# Nanobody mutants against a Listeria booriae TfoX/Sxy family protein

The target is a TfoX/Sxy family protein from Listeria booriae.

Target sequence: MITLEEMPNIGDVLATRLRAAGIETPQELKRYGACLAFEKALLSYPDACVNMLFALEGAIQNIRWHQLSSSTKKELRQFYEEVKPTT

Starting nanobody, numbered sequentially along the chain: EVQLLESGGGEVQPGGSLRLSCAASGWTFKFSSTSWYRQAPGKQREWVSTIGPIDQTAYAESVKGRFTISRDNAKNTLYLQMSSLRAEDTAVYYCAKGKSTAVGVDESEMTYWGQGTLVTVKP

Predicted structure:
């Protein structure tokens, strides 16, 4: 079984954040999807930035996050702007 | 640009069934929650049902057991299957996109709305 840290884009810091959100395996991350996983992480890490969301979607697609399509990045940024805490 | 278009409304007898559709463009249903709302003449718009990104669903108590929300991600279309319709279900039905993945949310959390489709349950 591979670990979260073995997925693309996911290092120790991001894996810790996912586990704090109750997401412990690559299979769980893939089932929840990037947007739900990001929203769960915001509960403990309200300063999480849009790059985390890109990292999660890239991990699910098994690619580096900068290789996400333009349309995917645009949709993810729209989601991020709608869910991020207001200042 | 996000656009939502409802269809499938019409006249039906009490106890009848209808299926409403909401086609989306400029956005995909898999990333956030989407909802059905309805507004009867002279009343405030009320929440009916929500479906989230992993098919989690919630329903208003007044429609539980009679209405089923679903979606088809390949067609990017949201559905509301209505059965056992009653006179009080007469309303304009709206599809709405939420800003988050939460289900059963306040109307103020909806960021985009369709124009609505009329359902009339005749006496």
């Amino acid at each position: 079984m591979i670990t979260l840290e073995e997925m693309p884009n996911i290092g120790d810091v991001l894996a810790t954040r996912l586990r704090a959100a109750g997401i412990e395996t690559p299979q769980e991350l893939k089932r929840y999807g990037a947007c739900l996983a990001f929203e769960k992480a915001l509960l403990s890490y309200p300063d999480a930035c849009v790059n985390m969301l890109f990292a999660l979607e890239g991990a699910i697609q098994n690619i580096r996050w900068h290789q996400l399509s333009s349309s995917t990045k645009k949709e993810l940024r729209q989601f991020y702007e709608e869910v991020k805490p207001t200042t | 640009e996000v656009q939502l278009l409802e269809s499938g409304g019409g006249e039906v007898q009490p106890g009848g069934s209808l299926r409403l559709s909401c086609a989306a463009s400029g956005w995909t249903f898999k990333f956030s929650s989407t909802s059905w709302y309805r507004q009867a003449p002279g009343k405030q718009r009320e929440w009916v049902s929500t479906i989230g990104p992993i098919d989690q669903t919630a329903y208003a108590e007044s429609v539980k057991g009679r209405f089923t929300i679903s979606r088809d991600n390949a067609k990017n279309t949201l559905y509301l299957q209505m059965s056992s319709l009653r006179a009080e279900d007469t309303a304009v039905y709206y599809c709405a996109k939420g800003k988050s993945t939460a289900v059963g949310v306040d109307e103020s959390e909806m960021t985009y709305w369709g124009q609505g489709t009329l359902v009339t349950v005749k006496p």

All structures and outcomes here are computed predictions, not measurements, and real binding may differ.

## S to D at position 100

With S to D at position 100, in CDR3, the predicted affinity moves downward from that of the starting design. Neither binder can be placed reliably on the target, so contacts cannot explain the cost of adding a negative charge here. The starting design remains the reference, the design that each new mutant is built on and compared with.

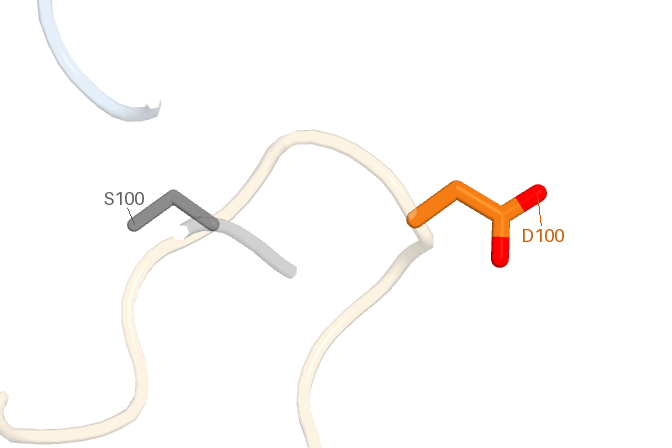
S to D at position 100, with the old binder laid onto the new pose, the old side chain gray and the new one orange; target residues, blue in close-ups, are too distant to appear. In every panel, a dashed line is a polar contact in that particular model; only those that persist from model to model count as bonds in the text.

## Q to E at position 56

Given Q to E at position 56, the binder will likely bind the target far better. The complex now has a well-defined pose, yet E56, in CDR2, makes no consistent contact with the target. Replacing an amide with a carboxylate of similar size might act through longer-range electrostatics or loop shape, but no direct interaction explains the gain. This mutant becomes the reference.

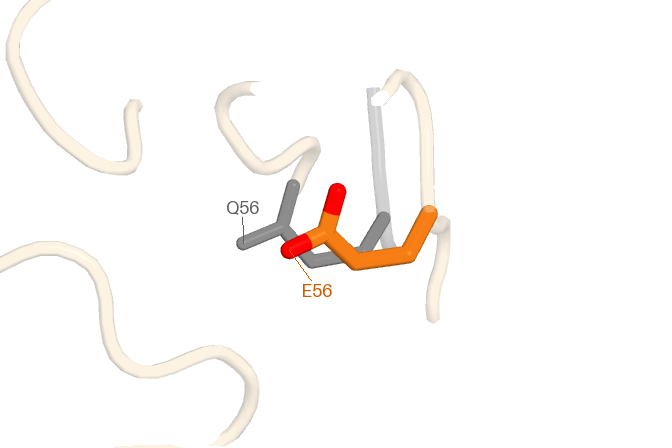
Q to E at position 56, with no target residue near enough to draw.

## I to W at position 54

Carrying I to W at position 54, the binder is greatly impaired in predicted binding relative to the reference. I54, in CDR2, rests against target R31, Y32 and L36, whereas the mutant has no reliable pose. The branched aliphatic side chain plausibly suits this largely nonpolar patch, where an indole may be too bulky. I54 stays.

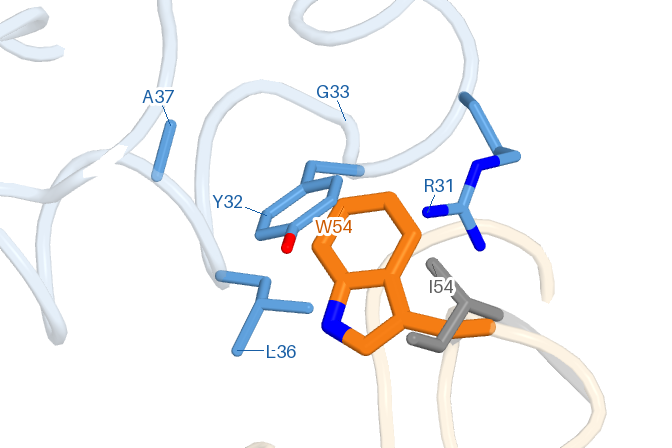
I to W at position 54, laid onto the reference pose beside target R31, Y32 and L36.

## W to P at position 27 and F to Q at position 31

The binder with W to P at position 27 and F to Q at position 31 is expected to bind far less avidly than the reference. In the reference CDR1, W27 lies against target E75 and F79, and F31 against target C35, E57, E75 and L76. The mutant cannot be placed with confidence. Lost aromatic packing is a likely cause, and proline may also distort the loop, but the two mutations cannot be judged separately. Neither is kept.

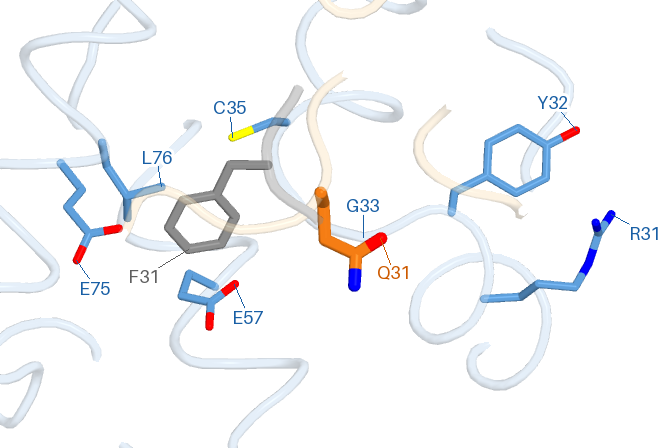
F to Q at position 31, laid onto the reference pose near target C35, E57, E75 and L76.

## F to Y at position 31

Under F to Y at position 31, the computed affinity moves upward. Binder Y31 meets the same target residues as the phenylalanine: C35, E57, E75 and L76. The ring preserves the packing, and its hydroxyl may suit a site bordered by glutamates, although no new hydrogen bond is seen. Y31 joins E56 in the reference.

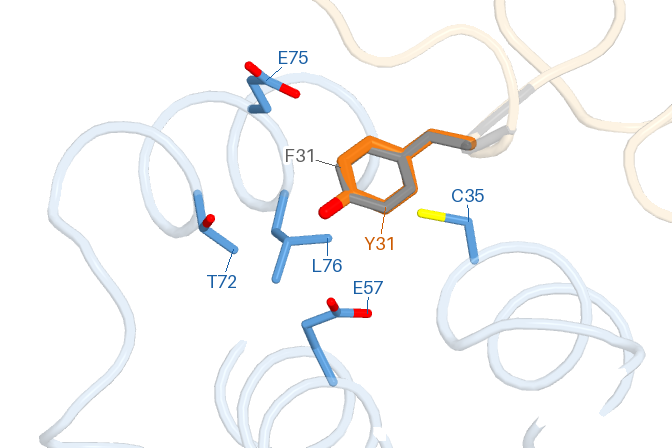
F to Y at position 31, among target C35, E57, T72, E75 and L76.

## K to Y at position 99

If the binder is given K to Y at position 99, it is predicted to bind far worse. K99, in CDR3, lies against target E82, and with tyrosine no dependable pose emerges. A flexible, positive side chain plausibly suits that acidic neighbor better than a neutral ring does, even without a modelled salt bridge. K99 is retained.

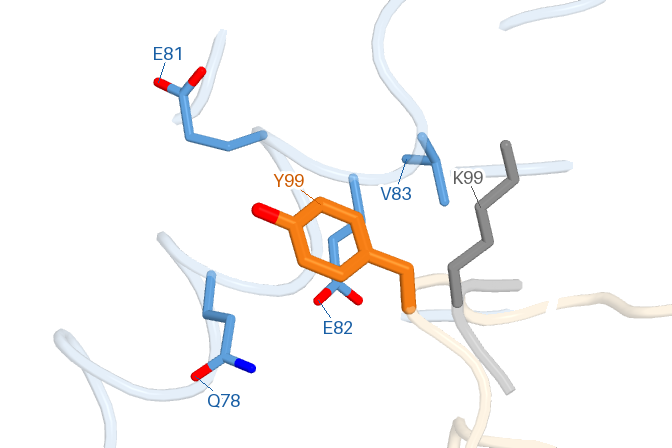
K to Y at position 99, laid onto the reference pose near target Q78, E81, E82 and V83.

## K to Y at position 30 and S to N at position 100

With K to Y at position 30 and S to N at position 100, modelled binding is severely impaired. In the reference, binder K30 only grazes target E57, and binder S100 brushes target E39, F79 and V83. The mutant's placement is uncertain. Such light contacts explain little, though the loss of a positive charge or crowding at position 100 could contribute. Both mutations are dropped.

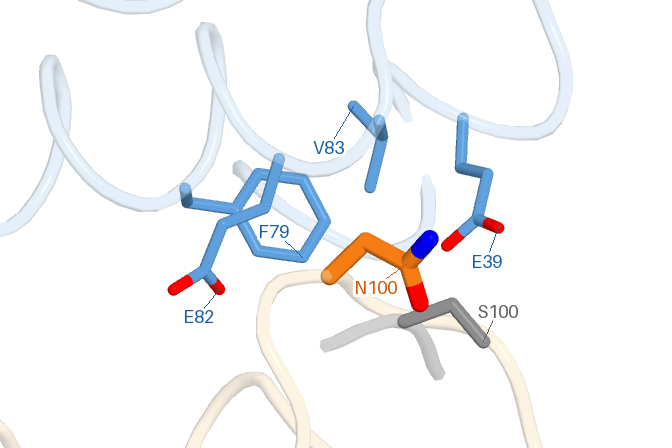
S to N at position 100, laid onto the reference pose near target E39, F79, E82 and V83.

## W to M at position 27 and S to R at position 100

The binder with W to M at position 27 and S to R at position 100 is predicted to bind much less avidly than the reference. It has no settled pose. Methionine lacks the flat face that W27 presents to target E75 and F79, and arginine needs far more room than serine beside target E39, F79 and V83. Either mutation could be responsible, and the reference stands.

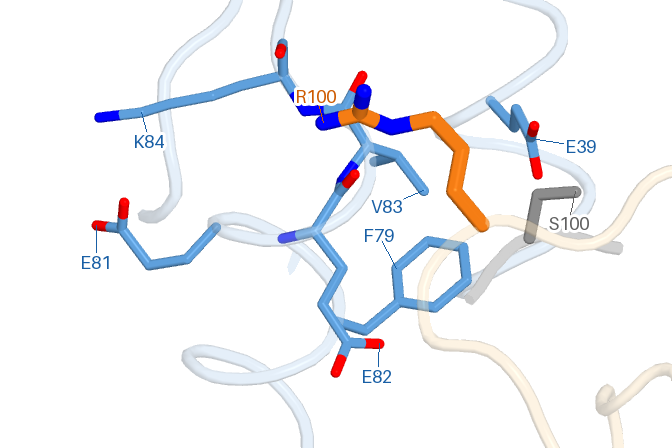
S to R at position 100, laid onto the reference pose near target E39, F79, E82 and V83.

## I to Q at position 54 and K to R at position 99

Under I to Q at position 54 and K to R at position 99, the predicted affinity falls steeply. The binder's position on the target becomes unclear. Glutamine would bring a polar amide to the patch formed by target R31, Y32 and L36, while arginine keeps the charge beside target E82 but changes its shape. The first is the larger chemical change, but neither is tested alone. Neither carries forward.

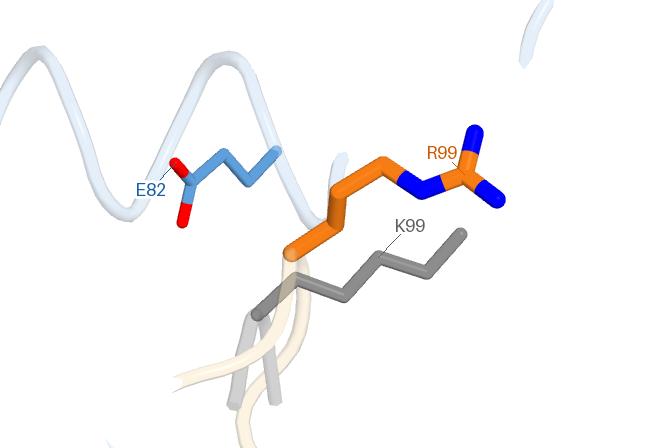
K to R at position 99, laid onto the reference pose beside target E82.

## W to F at position 27 and A to F at position 102

Given W to F at position 27 and A to F at position 102, the binder will likely bind far worse. Binder A102 has no lasting contact, whereas F102 settles against target L36, E39, K40 and L43. However, the pose shifts, and binder position 27 trades its packing against target E75 and F79 for glancing contact with Q78 and E82.

Binder T28 loses its hydrogen bonds to target E75, instead leaning on Q78 and F79 and bonding through its backbone to E82. The salt bridge from binder K97 to target E82 also disappears. The new contacts apparently do not repay the loss of the old arrangement, and the reference is unchanged.

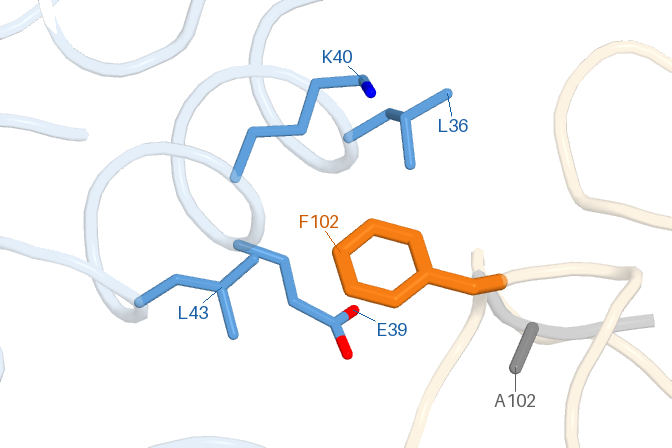
A to F at position 102, with target L36, E39, K40 and L43.

## T to I at position 28

Carrying T to I at position 28, the binder is strongly impaired in computed binding. T28, in CDR1, hydrogen-bonds to target E75 through both backbone and side chain, while the mutant lacks a trustworthy pose. Isoleucine keeps the branching but has no hydroxyl to offer the carboxylate, which probably accounts for the loss. T28 stays.

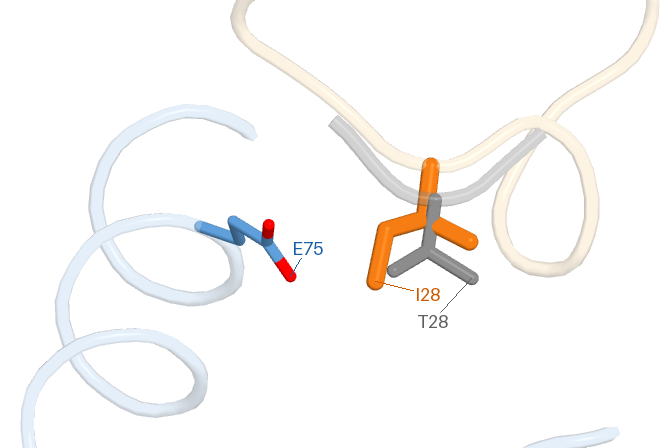
T to I at position 28, beside target E75.

## K to W at position 99

The binder with K to W at position 99 is expected to bind far less avidly than the reference. The contact between binder K99 and target E82 gives way to an uncertain pose. As with tyrosine, lost charge or added bulk may be at fault. The arginine mutant keeps the charge and also fares poorly, but its second mutation leaves the question open. K99 remains.

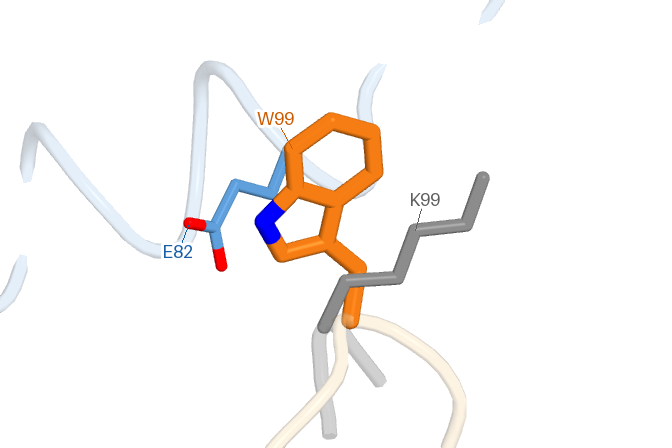
K to W at position 99, laid onto the reference pose beside target E82.

## W to F at position 27

Under W to F at position 27 alone, the modelled affinity drops sharply. No reliable pose remains, so this mutation is damaging even without F102. Aromatic character seems insufficient for packing against target E75 and F79, and the larger indole may be needed, consistent with the mutants containing proline or methionine here. W27 is kept.

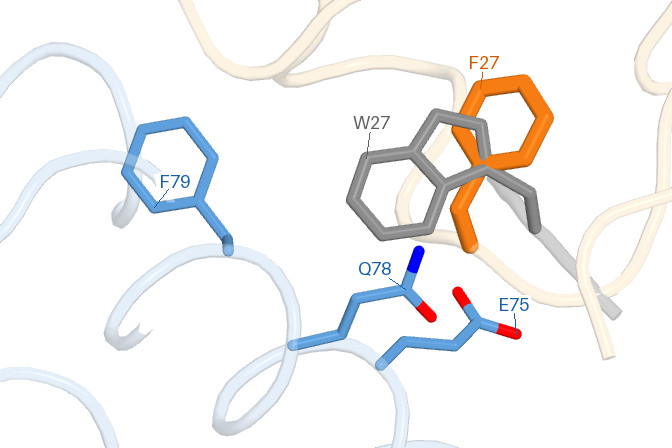
W to F at position 27, laid onto the reference pose near target E75, Q78 and F79.

## I to T at position 54

If given I to T at position 54, the binder is predicted to bind much worse. T54 still meets target R31 and Y32 but no longer reaches L36, and binder P53 loses its own contact with that leucine. Together with the tryptophan and glutamine mutants, this suggests that the patch needs a nonpolar side chain shaped to cover target L36. The reference keeps I54.

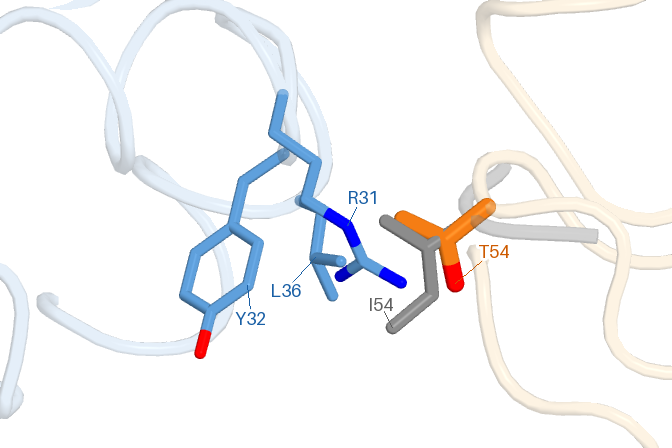
I to T at position 54, with target R31, Y32 and L36.

## V to L at position 103 and T to N at position 111

Carrying V to L at position 103 and T to N at position 111, both in CDR3, the binder is improved in predicted binding. Neither valine nor leucine at 103 has a persistent target contact. Binder T111 only skims target E82, whereas N111 hydrogen-bonds to it, and the salt bridge from binder K97 to that glutamate is lost. The amide's longer reach may explain the gain, but an indirect effect of L103 cannot be excluded. Both mutations enter the reference.

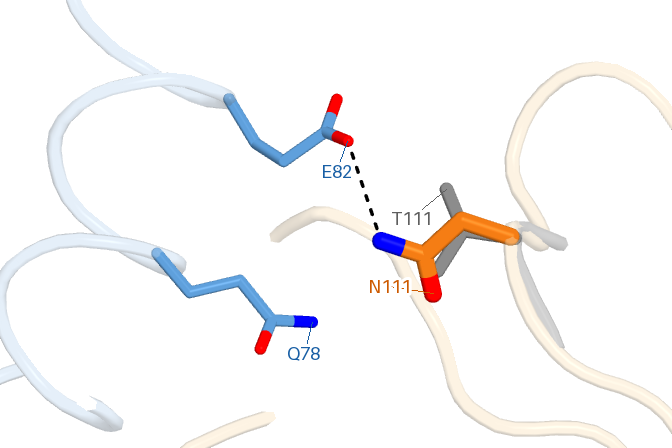
T to N at position 111, with target Q78 and E82.

## W to F at position 27, alongside L103 and N111

The binder with W to F at position 27 is expected to bind far less avidly than the updated reference. W27 still lies against target E75 and F79 in that reference, and phenylalanine again leaves the pose unresolved. The CDR3 mutations do not appear to relax the need for the indole, so W27 stays.

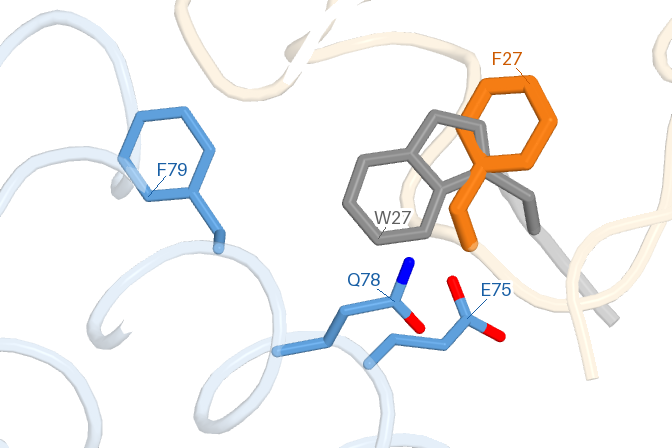
W to F at position 27, laid onto the reference pose beside target E75, Q78 and F79.

## I to F at position 54

Under I to F at position 54, the predicted affinity moves far downward. The isoleucine's fit against target R31, Y32 and L36 gives way to an ill-defined complex. Since phenylalanine is also hydrophobic, shape probably matters as well: larger rings fare badly here, as does the smaller, polar threonine. The mutation is discarded.

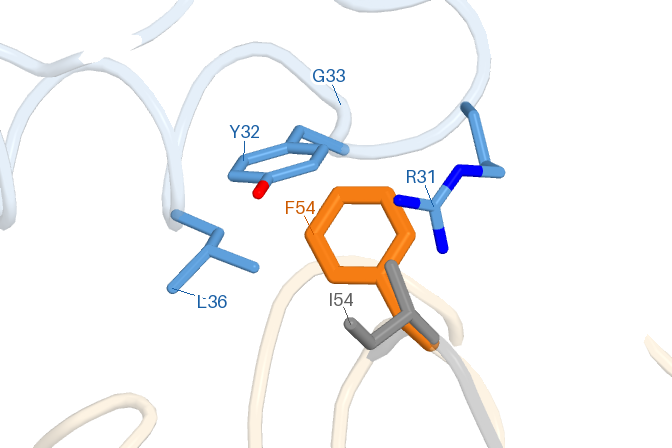
I to F at position 54, laid onto the reference pose near target R31, Y32, G33 and L36.

## T to M at position 34

Given T to M at position 34, the binder will likely bind far worse. This CDR1 position has no stable target contact before or after. Elsewhere, binder S100 gains a hydrogen bond to target E39, while binder W27 comes away from target E75 and F79. The longer side chain may rearrange the loops from within, at the expense of the tryptophan's packing. T34 is retained.

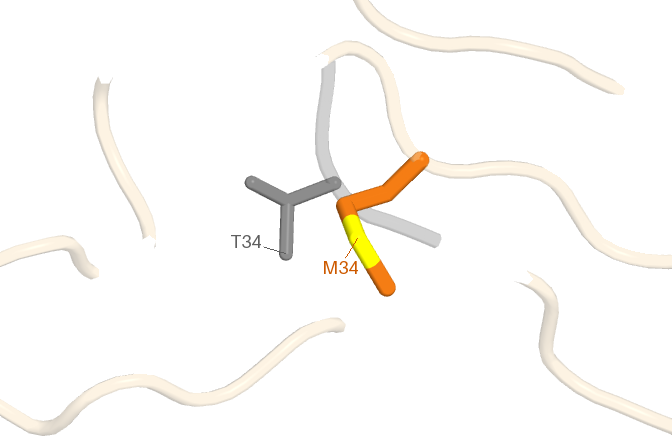
T to M at position 34, with no target residue close enough to show.

## S to Y at position 100

With S to Y at position 100, the binder is heavily impaired in modelled binding relative to the reference. S100 makes only light contact with target E39, F79 and V83, yet the mutant cannot be placed reliably. The loop may need a very small residue here, which would also fit the mutants containing aspartate, asparagine or arginine. S100 stays.

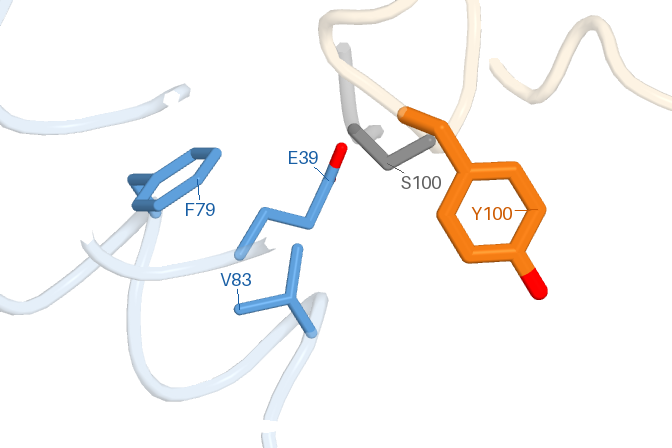
S to Y at position 100, with target E39, F79 and V83.

## The best design and what the predictions favor

The best design combines F to Y at position 31, Q to E at position 56, V to L at position 103 and T to N at position 111. It is predicted to bind far better than the start, with a confidently modelled interface.

Final sequence: EVQLLESGGGEVQPGGSLRLSCAASGWTFKYSSTSWYRQAPGKQREWVSTIGPIDETAYAESVKGRFTISRDNAKNTLYLQMSSLRAEDTAVYYCAKGKSTALGVDESEMNYWGQGTLVTVKP

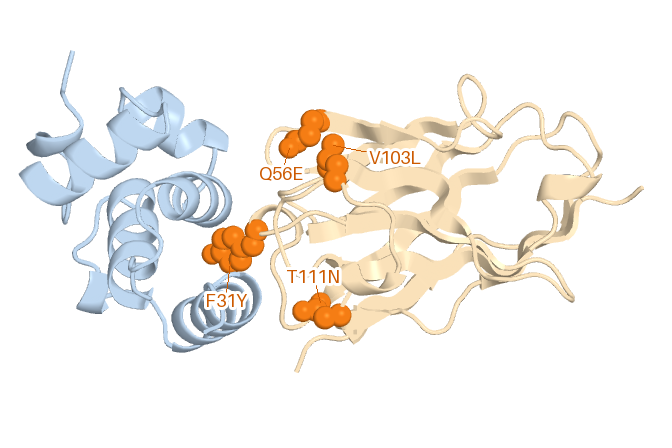
The whole final complex, with the target pale blue, the binder pale orange and the side chains that differ from the start as orange spheres.

The predictions favor closely fitted packing against the target's helices. In CDR1, this means a large indole at position 27 for target E75 and F79, and a ring at 31, preferably tyrosine, for target C35, E57, E75 and L76. In CDR2, it means isoleucine at 54 for target R31, Y32 and L36, with binder P53 helping to cover the leucine.

Around this packing, the models favor hydrogen-bond donors facing the target's glutamates: binder T28 for E75, binder T101 for E39 and binder N111 for E82, which also has binder K99 against it. T101 additionally rests on target C35, L36 and F79, though no mutant tests it, and binder K30 hydrogen-bonds to the backbone of target R31. Binder E56 is strongly favored for reasons the contacts do not show, while L103 and N111 are supported only as a pair.

The predictions argue against shrinking binder W27, removing the hydroxyl at 28, putting aromatic or polar residues at 54, placing rings at 99 or 100, and lengthening the side chain at 34. They disfavor new contacts that come at the cost of the CDR1 hold on target E75 and F79.